The starting design was a 78-residue minibinder that rested two helices against a putative methyltransferase from Pseudomonadota.

Target sequence: MAKNFRALPDYDDLVAKWLENYERSNYERGLSASVLKNSHALLEKSFGPEKCFPRVLEVGAGTLAHLPFVRHRFEQYIASDFDQTVLNSAAKSRSLRPNVGLLKLDGSSLPFEDCSFDRLIATHVLEHVPFPHRVIQEWVRVLKPGGVLSLILPCDPGWAWRMGRYLGPRRQAEKAGLPYDYYMAREHINSIFNLHHVLKYHFPKREVTWWPMRVPLADINLIYAGNFYV

Starting design: HHVSLEAFRRIMKAFRRYAKPFLKVLAGLIEVILRDIEEDLDDEEADRQVDEHFDEMRKYVMEFVKEARRILRESGAL

Co-folded model of the target and the binder:
């Protein structure tokens, strides 16, 4: 066995600690709370109460952090995640309307027919997936013509994002005993530079906001929020 | 379209004019963030201060972009 190699900590324990730290850090404090609130609100800016998307799918819904920002009407909202434990926690901590359902699924292979949804929402998902162009194709498959793909992505590894990370989430993770830099390196495998160009190629009709500076320069922004029209 | 040396110099002068106040606001934002971390602030005040700093920083970015576009139009590059 190698003498000079640090073994990976228990992966389930690492993920659980990460999720707890992420939720507390990102929604309860200062900069992270402001970034997330604004990003969710930006994504919904174009869709007021007069708009109706009859069937909506959210992929990677986690604890349903996005749902409270949805202003438009819907007949059915499916909040989905790969992790049943996260969905169970969300069901306990939220009072869900009758037309909101929870579903465990693999966002890269959706158990739905072509043209099933009017809107698909994925916040902080594509930076984690190994083949984002294939995942985007699958998401478009289940969207109806004229449907909307809505995405929130971090401006990772831009200068402002890295600075914000060092001043906030990284410090909180270290207090919790988490190897933050190691975990982020494993989980954030697609840069905003790559994802932006993939999305730009596939969606000529799109509304993208680079936040907070509102100019298309990743290094001075923290969030990329976009509505992409099919 | 080509950017003349004179237009480039004018744009750089505009950049320096807006960069200084932008960096001052950024330094203030960093101070707010650090105070929030150390004092464990969890109220609307920390949130409000962060948003106000971003709003002011964005103001300087937009003023620079507006002036840069004007310079380019005057030089025939737009």
């Amino acid at each position: 066995m190698a003498k000079n190699f640090r073994a990976l900590p228990d992966y389930d324990d690492l993920v659980a600690k990460w999720l707890e730290n992420y939720e507390r850090s990102n929604y309860e404090r200062g900069l992270s709370a402001s970034v997330l609130k604004n990003s969710h609100a930006l994504l919904e800016k174009s869709f007021g109460p007069e708009k109706c998307f009859p069937r909506v799918l959210e992929v990677g819904a986690g604890t349903l952090a996005h749902l409270p920002f949805v202003r438009h009407r819907f007949e059915q909202y499916i909040a989905s995640d790969f992790d049943q434990t996260v969905l169970n926690s969300a069901a306990k901590s939220r009072s869900l309307r009758p037309n909101v359902g929870l579903l465990k699924l693999d966002g890269s292979s959706l158990p739905f027919e072509d043209c099933s949804f009017d809107r698909l929402i994925a916040t902080h998902v594509l930076e984690h997936v190994p083949f984002p162009h294939r995942v985007i194709q699958e998401w478009v498959r289940v969207l109806k013509p004229g449907g909307v793909l809505s995405l929130i992505l971090p401006c990772d590894p831009g200068w402002a994002w890295r600075m914000g990370r060092y001043l906030g989430p990284r410090r909180q993770a270290e207090k919790a005993g988490l190897p933050y830099d190691y975990y982020m390196a494993r989980e954030h495998i697609n840069s905003i530079f790559n994802l932006h160009h993939v999305l730009k190629y596939h969606f000529p009709k799109r509304e993208v906001t680079w936040w907070p500076m509102r100019v298309p320069l990743a290094d001075i922004n923290l969030i990329y929020a976009g509505n992409f029209y099919v | 379209h080509h950017v003349s040396l004179e237009a480039f110099r004018r744009i750089m002068k505009a950049f320096r004019r807006y960069a200084k106040p932008f960096l001052k606001v950024l330094a203030g934002l960093i101070e707010v963030i650090l105070r929030d971390i150390e004092e464990d602030l969890d109220d609307e005040e920390a949130d409000r201060q962060v948003d106000e700093h971003f709003d002011e920083m964005r103001k300087y970015v937009m003023e620079f972009v507006k002036e840069a576009r004007r310079i380019l139009r005057e030089s025939g590059a737009l």

The binder's second helix made most of the contacts. Its Asp47, Val50 and Asp51 met a target helix bearing Ser34, Lys37 and Asn38, and its Phe54 lay against target Leu31, Trp211 and Pro212. Further along, binder Met57, Arg58 and Val61 followed the target loop from Pro212 to Val215. From the first helix, Phe22 reached target Met213 and Ile30 reached target Leu167. All structures and binding outcomes described here were predicted by computation, and none was measured.

The first mutant carried Leu34Val, in the binder's first helix, where the leucine only grazed target Leu167. Predicted affinity was lower, and the starting design remained the running best. The mutant could not be placed on the target with confidence. Valine is shorter than leucine and less suited to a helix, so it may have supported this part of the binder less well.

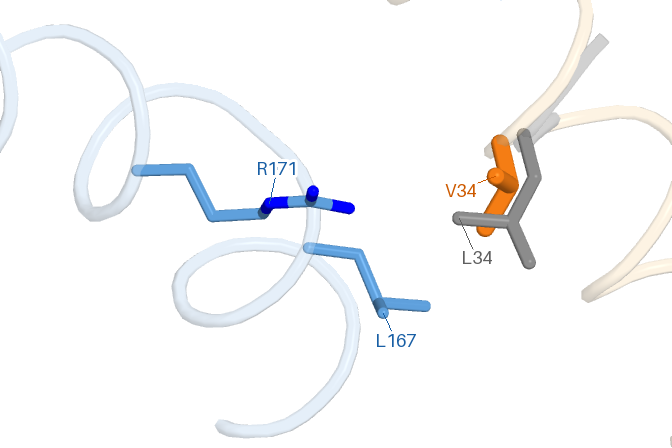
Leu34Val is shown beside target Leu167 and Arg171, with the old side chain in gray, the new one in orange and target residues in blue. Here and below, any dashes link polar atoms that lie close in one sampled model; the description keeps to bonds found in a majority of the models.

Asp55Glu lengthened an acidic side chain on the second helix that had no consistent contact with the target. The mutation was predicted to be neutral and was not kept. The glutamate found no partner either, which probably explains the indifference. Binder Arg58 lost its hydrogen bond to the backbone of target Pro212, at no apparent cost.

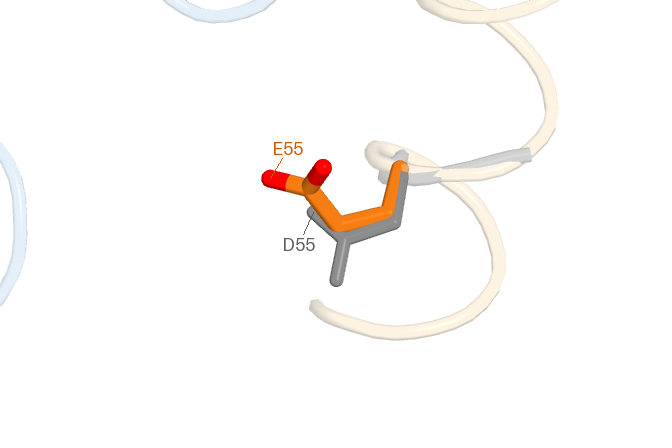
Asp55Glu is shown with no target residue near enough to draw.

Ile33Met replaced a first-helix isoleucine that lightly brushed target Leu31 and Leu167. This mutant underperformed the starting design in silico and was set aside. No reliable binding arrangement emerged for it. Both residues are hydrophobic, but flexible, unbranched methionine may have been a poor substitute for the compact shape of isoleucine.

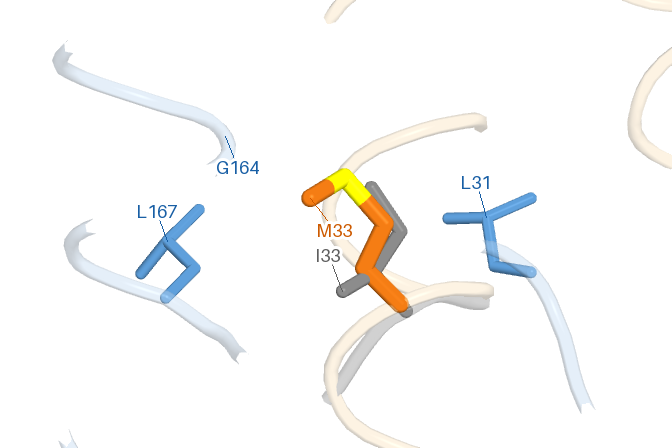
Ile33Met is shown with target Leu31, Gly164 and Leu167.

In the binder loop between the two helices, Asp40Gly removed a side chain with no lasting hold on the target. Predicted binding was greatly reduced, so the aspartate stayed. The modelled complex was too uncertain for contacts to explain the result. Glycine allows the backbone much more freedom, and it may have loosened the connection that positions the helices.

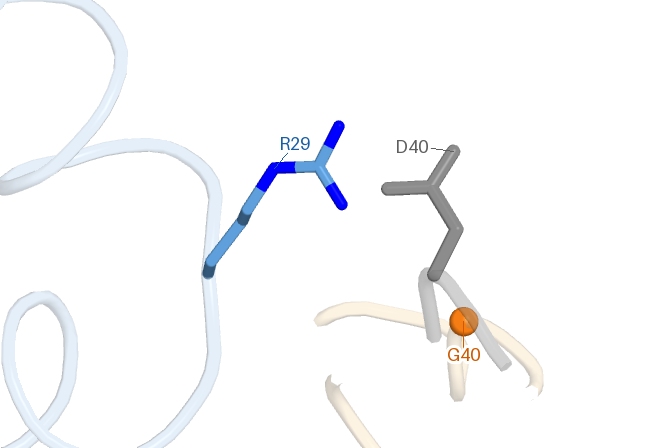
Asp40Gly is shown near target Arg29, with the mutant laid onto the earlier design's pose.

Asp47Glu altered a second-helix residue that lay against target Ser34 and formed a salt bridge with target Lys37. Predicted affinity was higher, and this mutant became the running best. The glutamate kept the salt bridge while packing against target Ala33, Ser34 and Lys37. Its extra methylene group probably let it cover more of the target helix without giving up the charge pair.

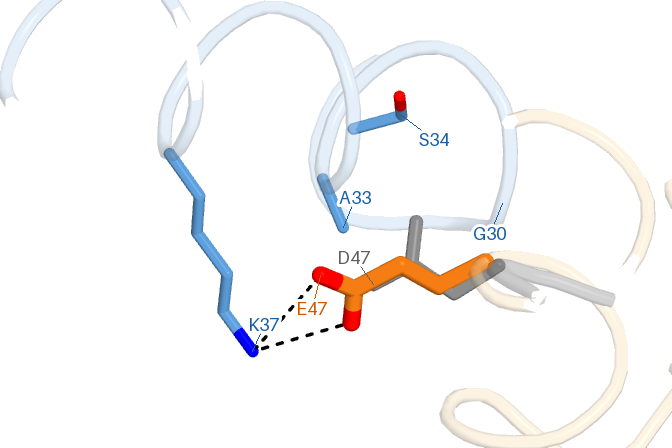
Asp47Glu is shown with target Gly30, Ala33, Ser34 and Lys37.

On that background, Ile33Val trimmed the binder isoleucine, which now rested on target Leu31. The mutation was predicted to be strongly deleterious and was dropped. Valine made no persistent contact, and nearby binder Asp36 lost its hydrogen bonds to target Arg29 and the backbone of target Gly30. Together with the methionine result, this suggested that the position needed both the reach and the branching of isoleucine.

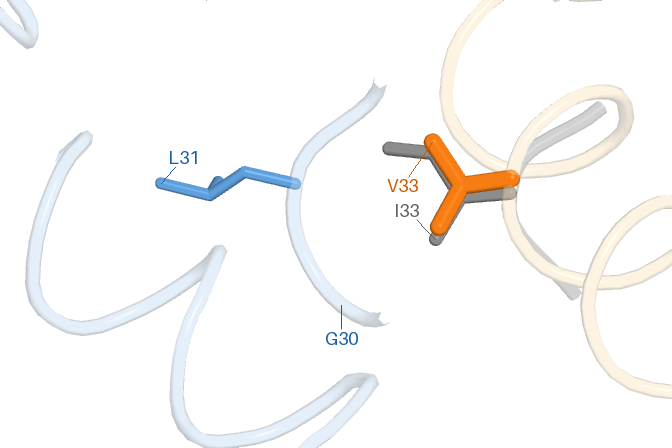
Ile33Val is shown with target Gly30 and Leu31.

Met57Phe put an aromatic ring on the second helix, where the binder's methionine had leaned on target Met213. Predicted affinity fell far below that of the running best, and methionine was retained. The mutant had no dependable placement on the target. A rigid ring may have been unable to fit against the target loop as a pliable methionine could.

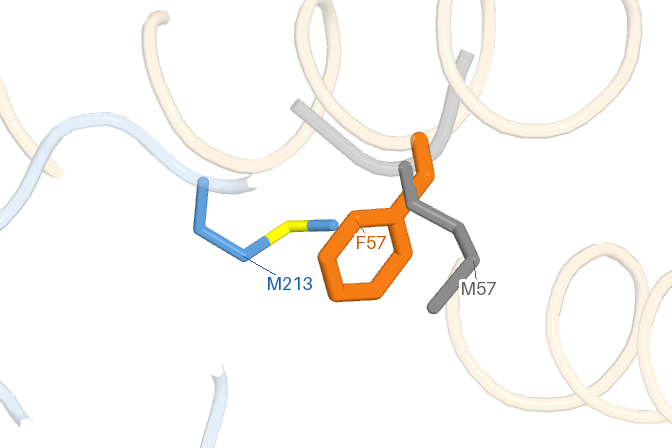
Met57Phe is shown beside target Met213, with the mutant superimposed on the earlier design's pose.

Val50Ile added one carbon to a second-helix side chain that touched target Gly30, Leu31 and Ser34. Predicted binding was greatly improved, making Asp47Glu/Val50Ile the running best. The isoleucine sat against target Gly30 and Leu31 and no longer against Ser34. Elsewhere, binder Asp43 gained a salt bridge with target Arg29, and binder Glu47 reached target Gly30. Because glycine leaves an open patch on a helix, the larger side chain may have fitted there more snugly and settled its neighbours into place.

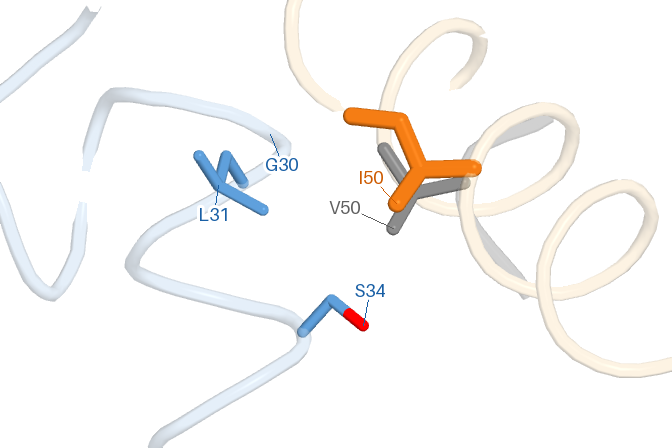
Val50Ile is shown with target Gly30, Leu31 and Ser34.

One helical turn away, Ala46Met enlarged a binder residue that made only faint contact with target Gly30. The mutant underperformed by a wide margin in silico and was discarded. Its position on the target was uncertain, so no new contacts could be assigned. The helices may have approached too closely here to accommodate a long side chain.

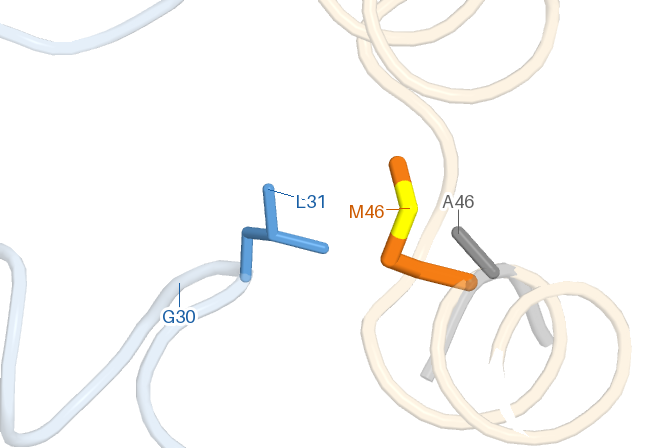
Ala46Met is shown with target Gly30 and Leu31.

Leu34Phe returned to the first-helix leucine, which in the running best skimmed target Leu167 and Arg171. This mutation was expected to hurt binding severely, and it was not carried forward. No trustworthy complex was obtained. Since both smaller valine and bulkier phenylalanine fared worse, the size and shape of leucine probably mattered more than its slight target contacts implied.

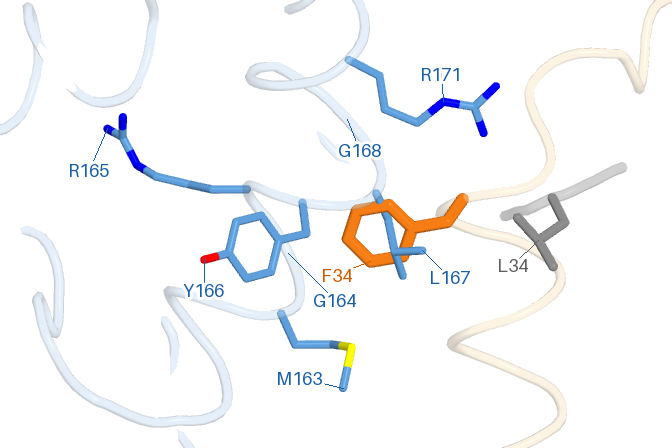
Leu34Phe is shown with target Met163 through Gly168 and Arg171, with the mutant laid onto the earlier design's pose.

Asp43Tyr exchanged a second-helix acid that lay against target Glu28 and Arg29 and paired with the arginine's charge. Predicted affinity was much lower, leaving the running best as it was. Tyrosine still touched target Arg29, but the salt bridge and the Glu28 contact were gone, and binder Glu47 lost touch with target Gly30. Packing by a neutral ring apparently could not replace the negative charge.

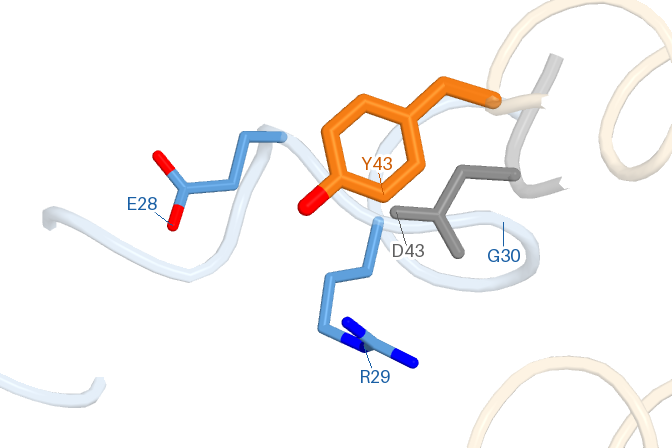
Asp43Tyr is shown with target Glu28, Arg29 and Gly30.

Further along the second helix, Val65Gly removed a side chain in marginal contact with target Val215. Predicted binding was sharply reduced, and valine was kept. Glycine made no stable contact, and distant packing was lost between binder Ile33 and target Leu167 and between binder Glu47 and target Gly30. Glycine tends to destabilize helices, so the mutation may have disturbed the seating of the whole binder.

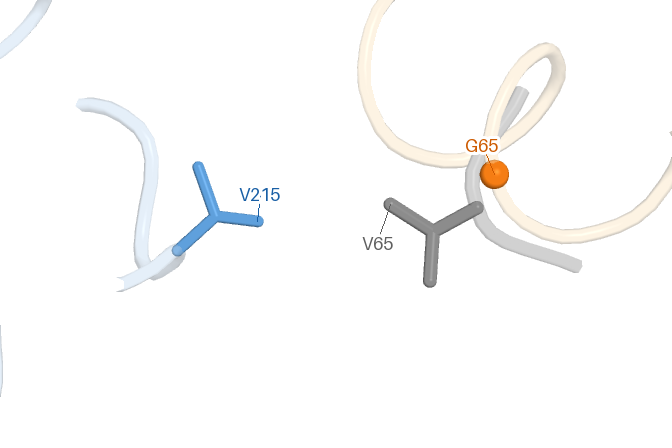
Val65Gly is shown with target Val215.

Asp51Asn swapped an acid for its amide at a second-helix position that hydrogen-bonded to target Ser34 and Asn38. The mutant outperformed the running best in silico and took its place. Asparagine retained both partners, and binder Glu47 gained packing against target Lys37. A neutral amide may have suited these uncharged partners because it can both donate and accept hydrogen bonds, and it costs less to withdraw from water than a carboxylate.

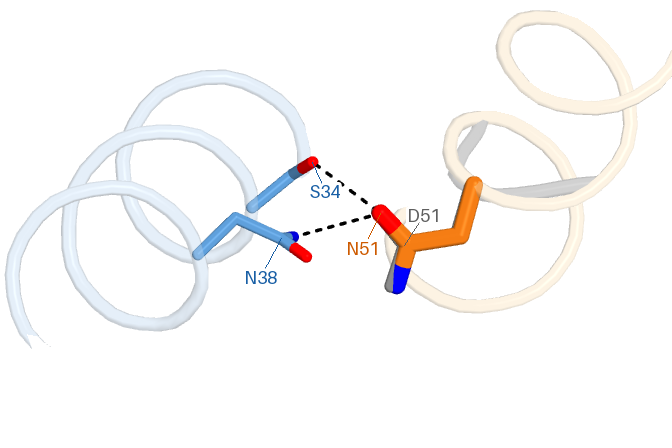
Asp51Asn is shown with target Ser34 and Asn38.

Glu38Tyr, added to Asp47Glu/Val50Ile/Asp51Asn, changed a first-helix residue with no regular target partner. It was predicted to be highly deleterious and was left out. The tyrosine did pack against target Arg171 and hydrogen-bond to it. However, binder Ile30 lost target Leu167, binder Glu47 lost target Ala33, and binder Asp43 lost its salt bridge with target Arg29. The new interaction may have shifted the binder away from more valuable ones.

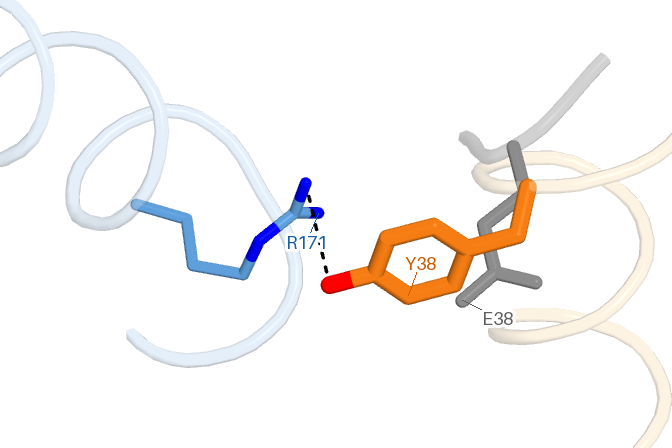
Glu38Tyr is shown with target Arg171.

Arg58Gln neutralized a second-helix arginine that hydrogen-bonded to the backbone of target Pro212 and lay along target Met213 and Arg214, close to the latter's positive charge. Predicted binding was essentially unchanged, so the running best stood. Glutamine preserved the packing but lacked the hydrogen bond. Relief of charge repulsion may have offset that loss, or neither interaction may have counted for much.

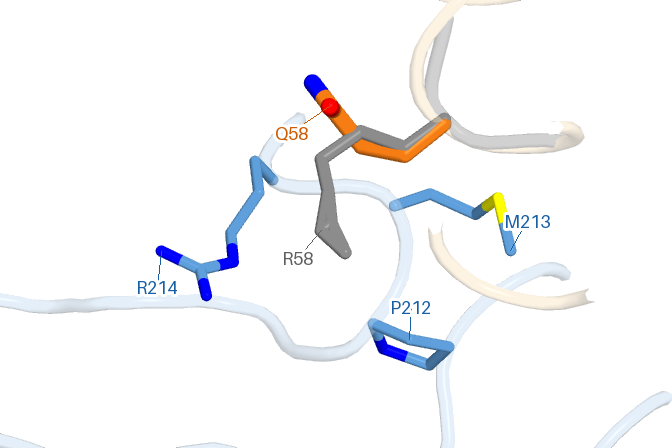
Arg58Gln is shown with target Pro212, Met213 and Arg214.

The best design overall was Asp47Glu/Val50Ile/Asp51Asn, with a confidently modelled interface and much higher predicted affinity than the starting design.

Final design: HHVSLEAFRRIMKAFRRYAKPFLKVLAGLIEVILRDIEEDLDDEEAERQINEHFDEMRKYVMEFVKEARRILRESGAL

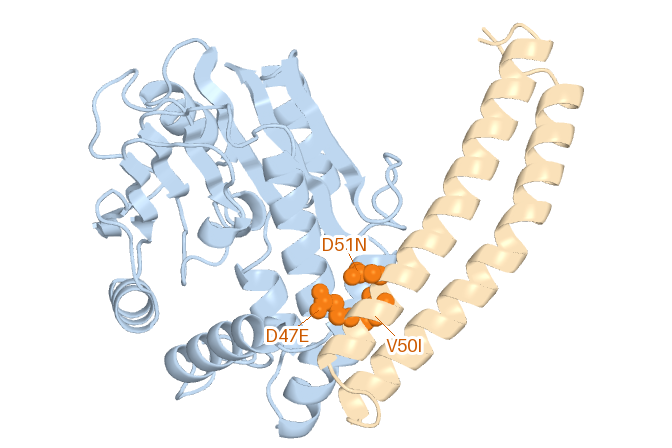
The whole final complex is shown with the target in pale blue, the binder in pale orange and the side chains of Asp47Glu/Val50Ile/Asp51Asn as orange spheres.

Taken together, the predictions favored a binder closely matched to the target stretch from Arg29 to Asn38. That meant glutamate at binder position 47 to reach target Lys37, isoleucine at 50 over target Gly30 and Leu31, and a neutral amide at 51 for target Ser34 and Asn38. They also favored an acid at 43, which shared target Arg29 with binder Glu39 in the final model.

The rest of the modelled interface was largely hydrophobic. Isoleucine was preferred at binder position 33, against target Leu31 and Leu167, and flexible methionine at 57, against target Met213. Binder Phe22, Leu26, Ile30, Phe54 and Val61 added further packing but were never varied, while positions 55 and 58 each tolerated a polar substitution.

The predictions disfavored glycine at binder positions 40 and 65, a long side chain at 46, aromatic rings at 38, 43 and 57, and both replacements tried for each of Ile33 and Leu34. Overall, they favored small refinements on the second helix where it already met the target helix, with the surrounding framework preserved even where it hardly touched the target.